Tuning a minibinder against succinate dehydrogenase

The target was succinate dehydrogenase from Rhodobacterales, possibly just one domain of it. Its binding site consisted mostly of helical surface, together with the N-terminal loop.

Target sequence: MRWGMMALALLTTGGCVASTGEDLTRAAARSVISRTLVSNYPGLPVEPTLSCIIDNATTPELVSLASDSVTGPTAATVQTVSTVATRAGTLQCLSRGGVSFPT

Starting binder, 67 residues in three helices: SEEEELKALFRRVLREATSQEDRREIIAVGLGIKEALERARGSPRRVREVIRSARRQLEAILRELLA

All structures and binding changes here came from computational prediction, and none was measured. Each step was built on, and compared with, the best design up to that point, the current lead.

The first step made the mutation R23K in binder helix 2, and the predicted outcome was an improvement. Arginine and lysine both lay against target V63, while binder E25 gained a contact with target R2. The slimmer lysine may have let the helix settle better, and it was kept.

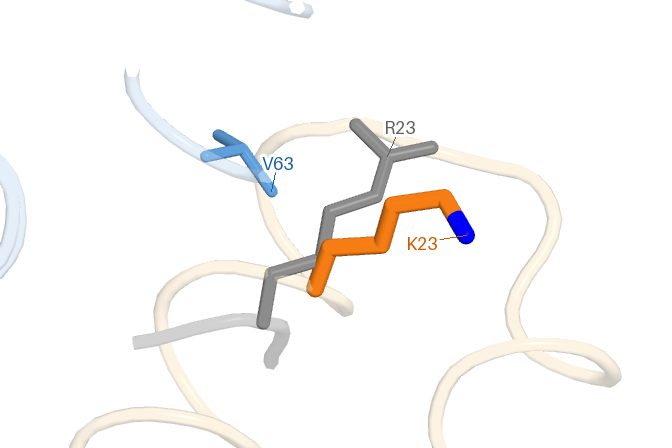
R23K beside target V63, with the old side chain in gray, the new one in orange and the target residue in blue. Throughout, dashed lines are the polar contacts of just the one model drawn; the text goes by what most predictions agree on, which may be fewer bonds.

With R24M, next door, the modelled interaction benefited. Arginine had touched target T25, whereas methionine reached G21, E22, T25 and V63. Binder Q20 also picked up target T59, though binder E25 let go of target R2. A flexible, uncharged side chain probably filled this space between target helices better. This variant became the current lead.

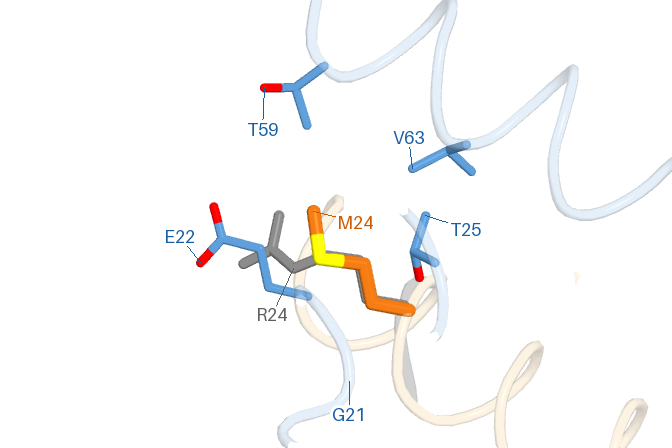
R24M among target G21, E22, T25, T59 and V63.

I27V, in the middle of helix 2, made the predicted hold neither tighter nor looser. Valine, a carbon smaller, stayed against target A66 and S67 but gave up V63, a contact that seemed dispensable here. The lead retained isoleucine.

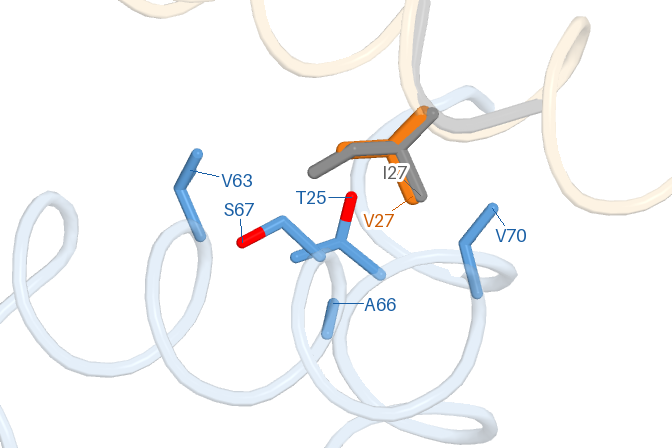
I27V with target T25, V63, A66, S67 and V70.

E25M, also in helix 2, appeared detrimental to computed binding. Glutamate had rested against target M1 and W3, and methionine kept only W3. The binder shifted its pose, and its E64 lost a hydrogen bond to W3, suggesting that glutamate helped position the target's N-terminus. E25 stayed.

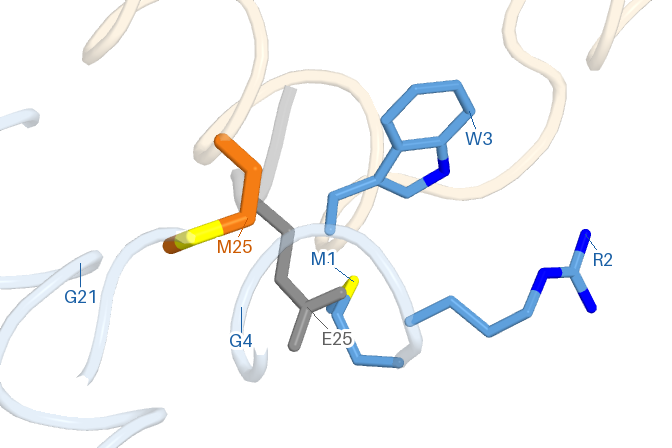
E25M near target M1, R2, W3, G4 and G21.

What A28F did was reduce predicted binding. This helix 2 alanine had only grazed target A7 and L24. Phenylalanine leaned firmly on L24, and binder L14 gained target S67, but binder M24 lost target T25. The ring may have disturbed the neighboring fit, and it was dropped.

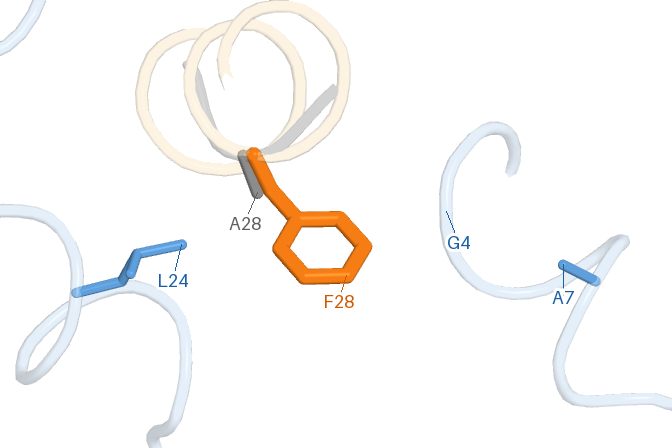
A28F with target G4, A7 and L24.

The binder bearing F10Y, in helix 1, was predicted to stick far worse than the current lead. Either ring covered target V70 and T71, but with tyrosine, binder K7 lost its hydrogen bond to the T71 backbone. Perhaps the added hydroxyl was hard to accommodate in a snug, largely nonpolar spot. Phenylalanine remained.

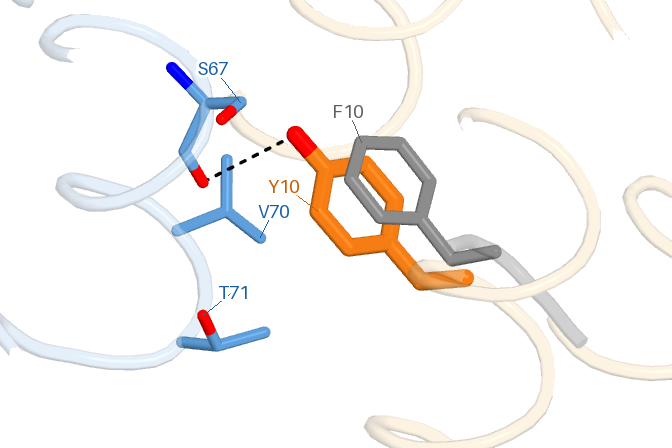
F10Y against target S67, V70 and T71.

The next step introduced R11Y beside it, and computed binding declined. Tyrosine preserved arginine's contact with target T71 and added a hydrogen bond to it, while binder K34 gained target V70. These gains did not explain the decline, and the mutation was set aside.

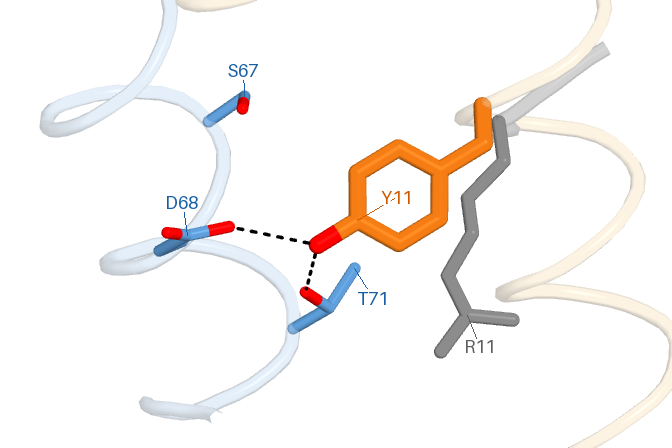
R11Y with target S67, D68 and T71.

The modelled interaction with the Q20V variant was essentially unaffected. Early in helix 2, glutamine had lain across target T59 and P60, while the shorter valine merely brushed T59. Those contacts apparently contributed little, and the lead stayed as it was.

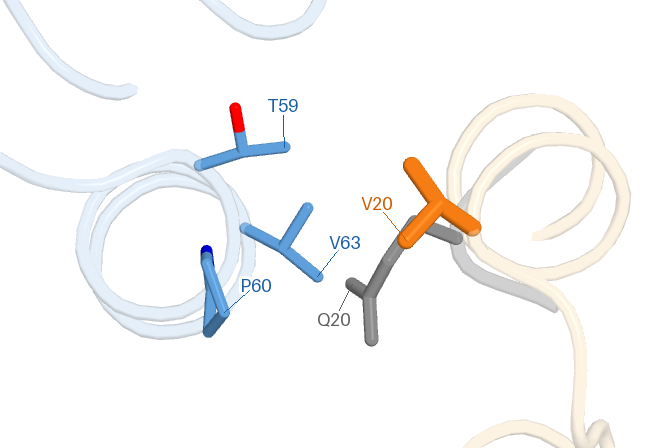
Q20V near target T59, P60 and V63.

L14F, in helix 1, tightened the predicted hold. Leucine had scarcely reached target S67, but phenylalanine settled against both V63 and S67. The larger ring likely filled a gap, outweighing the contact that binder L31 lost with target A28. F14 joined the lead.

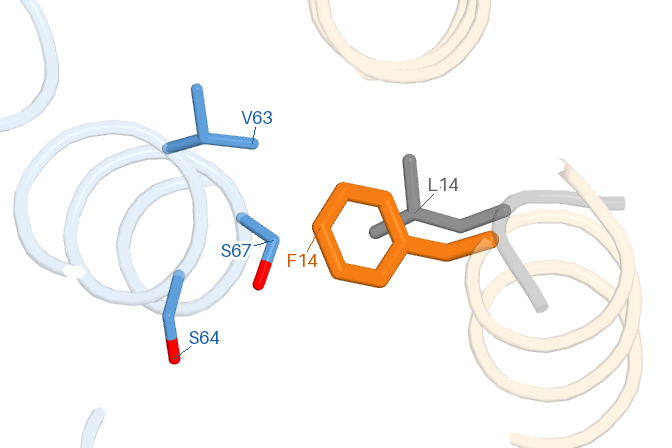
L14F facing target V63, S64 and S67.

I27V, tried again with F14 in place, appeared inconsequential for predicted binding. As before, valine lost target V63 and held on to A66 and S67, so the new ring nearby had not evidently changed this position's needs. Isoleucine was retained.

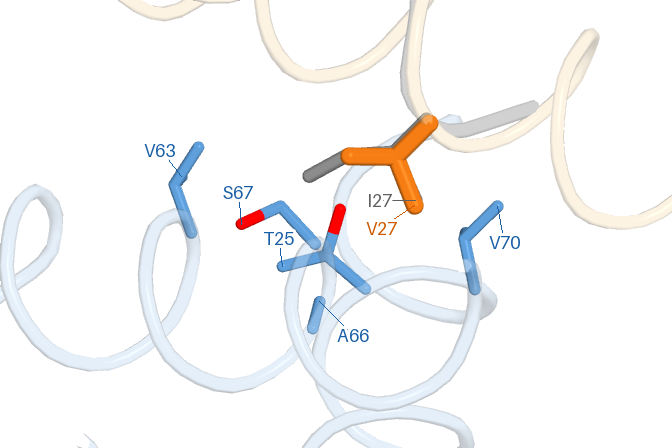
I27V amid target T25, V63, A66, S67 and V70.

The effect of E25A was to lower computed binding. In the current lead, glutamate touched target M1 and W3 and hydrogen-bonded to the R2 backbone. Alanine made no lasting contact, and binder E64 lost both its salt bridge to R2 and its hydrogen bond to W3. The damage thus seemed to spread beyond the mutated residue, and alanine was rejected.

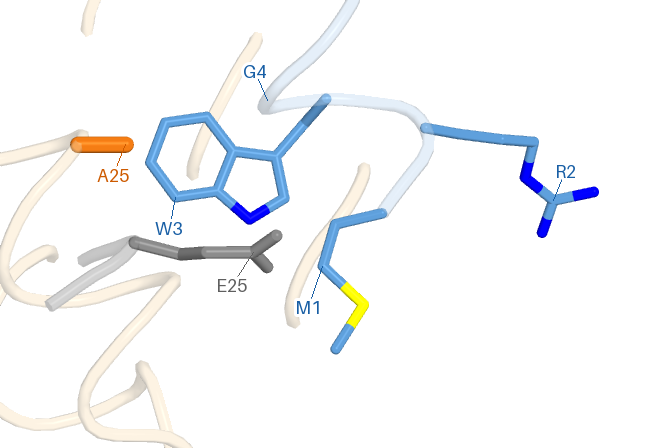
E25A beside target M1, R2, W3 and G4.

The binder carrying I61M, in helix 3, was expected to stick about as well as the current lead. Both side chains sat against target W3, suggesting that either nonpolar shape could support the indole ring. The lead kept I61.

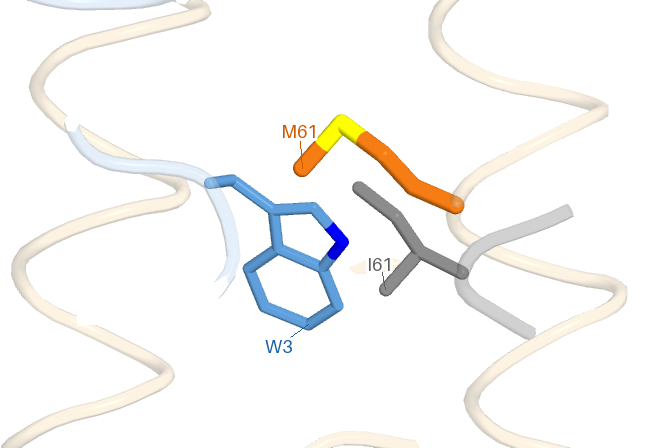
I61M next to target W3.

G30F was then made in helix 2, and the predicted result was a decline. Phenylalanine pressed on target V70, which glycine had hardly touched. However, binder L31 lost target L24, and binder K34 lost its hydrogen bond to the backbone of target S69. The added bulk may have wedged the surfaces apart, and glycine stayed.

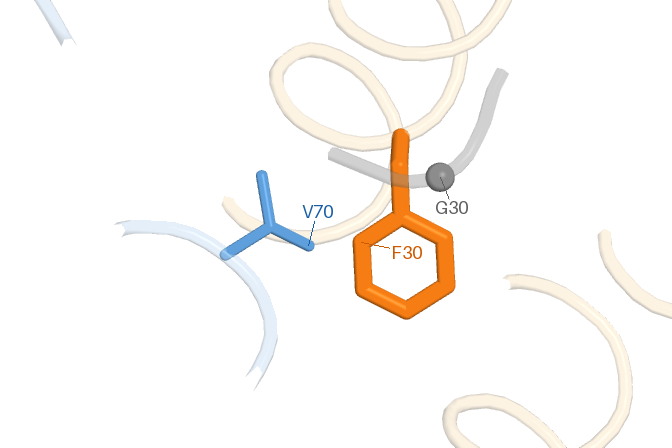
G30F next to target V70.

With V29F, one position earlier, the modelled interaction suffered. Valine had rested on target W3, but phenylalanine found no consistent contact with the target. The ring was perhaps too large for valine's spot and turned away. The lead kept V29.

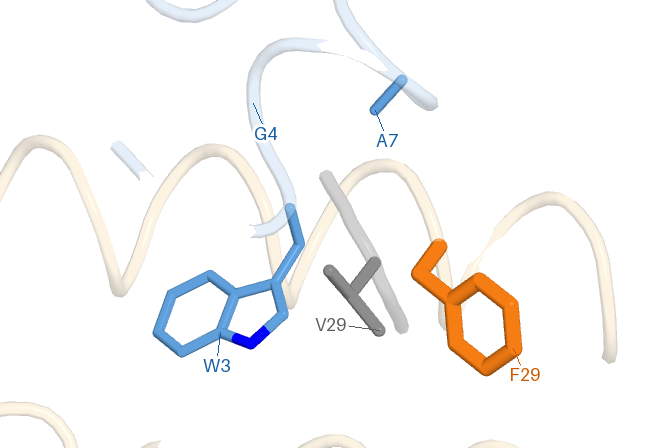
V29F near target W3, G4 and A7.

G32E/K34R, further along helix 2, made the computed hold tighter. Glycine had skimmed target L10, and glutamate found no stable partner. Arginine, like lysine, hydrogen-bonded to the backbone of target S69 and sat near the similarly charged target R35. The contacts therefore offered no explanation. Replacing glycine can steady a helix, but neither mutation was tested alone, so neither could take the credit. Both were carried forward.

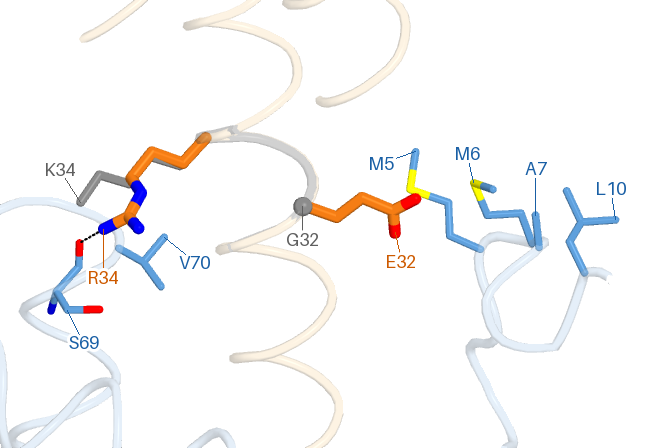
G32E/K34R with target M5, M6, A7, L10, S69 and V70.

I27W appeared severely detrimental to predicted binding. Isoleucine had nestled against target V63, A66 and S67, whereas the tryptophan variant could not be placed reliably on the target, leaving no contacts to interpret. Since valine had been tolerated, excess size was the likely problem. The mutation was discarded.

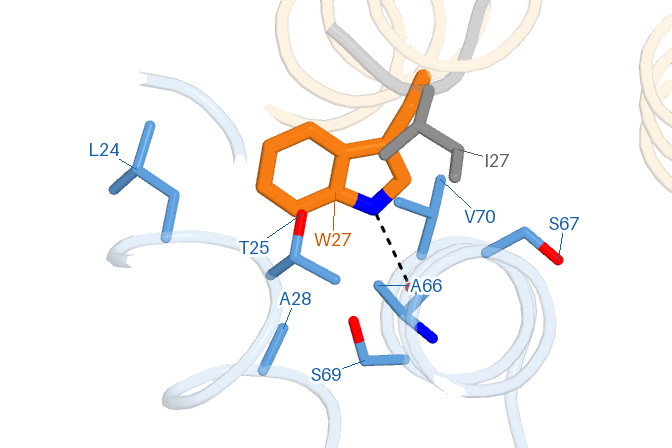
I27W with target L24, T25, A28, A66, S67, S69 and V70.

What F14S did was weaken computed binding. Phenylalanine had covered target V63 and S67, while the small, polar serine only just reached S67. Together with leucine's earlier showing, this suggested that the position needed enough nonpolar bulk to span the gap to the target helix. F14 stayed.

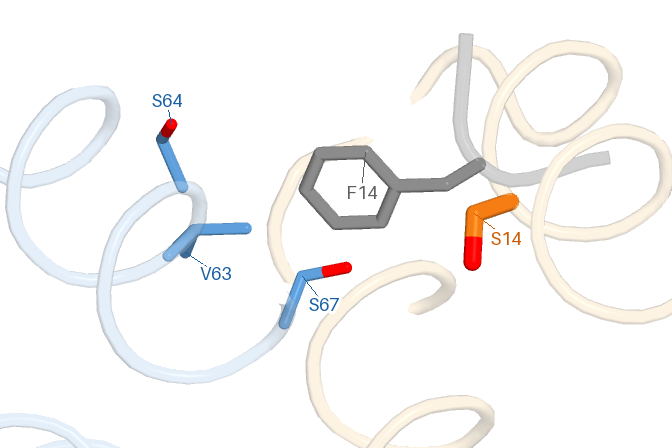
F14S facing target V63, S64 and S67.

The binder bearing E25Y was predicted to stick worse than the current lead. Tyrosine kept target W3 and traded M1 for M6. Binder D22 gained a hydrogen bond to W3, but binder E64 lost its own, and binder I26 came away from that ring. All three replacements for E25 had broken the same E64 bond, which may be why each fell short. Glutamate remained.

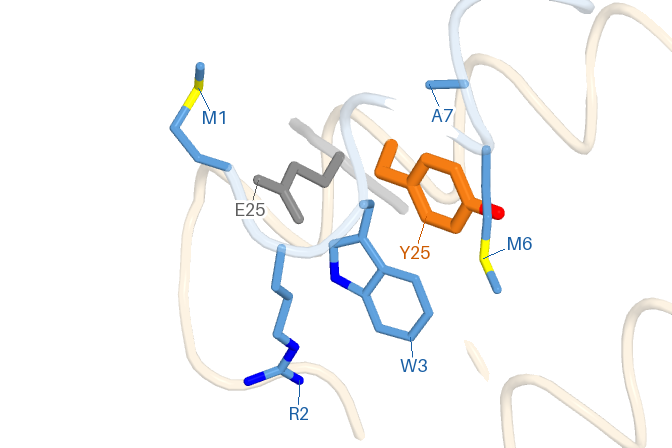
E25Y beside target M1, R2, W3, M6 and A7.

The best design overall carried L14F/R23K/R24M/G32E/K34R. It was predicted to bind far better than the starting binder, and its interface was modelled with confidence.

Final binder: SEEEELKALFRRVFREATSQEDKMEIIAVGLEIREALERARGSPRRVREVIRSARRQLEAILRELLA

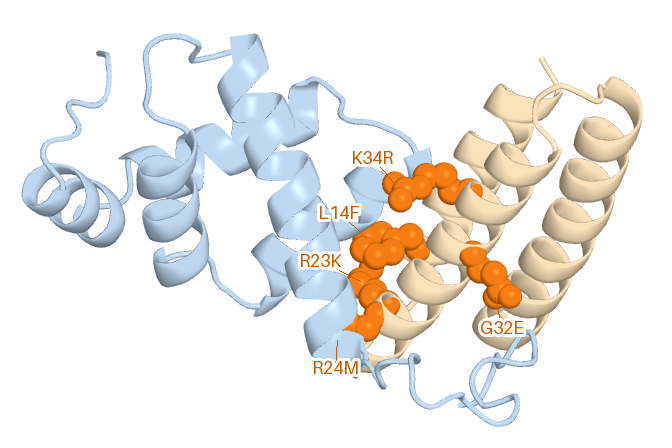
The final complex, with the target in pale blue, the binder in pale orange and the side chains that differ from the start as orange spheres.

Along the target's helices, the predictions favored nonpolar side chains of well-matched size. On the binder, that meant F10 over target V70 and T71, F14 against target V63 and S67, a flexible methionine at 24, and isoleucine or valine at 27. Lysine was preferred to arginine at 23, and E32 and R34 were favored as a pair. Binder K7 bonded to the target T71 backbone and binder L31 lay on target L24 and V70, though neither was varied.

At the target's N-terminus, the predictions favored glutamate at binder position 25, alongside the acidic D22 and E64 that paired with target R2. Binder I26, I61 and L65 gave target W3 a nonpolar surround, with methionine doing about as well at 61. The changes to avoid, by the same predictions, were aromatic bulk at binder positions 27 through 30, tyrosine at 10 or 11, a small polar residue at 14, and loss of the glutamate at 25.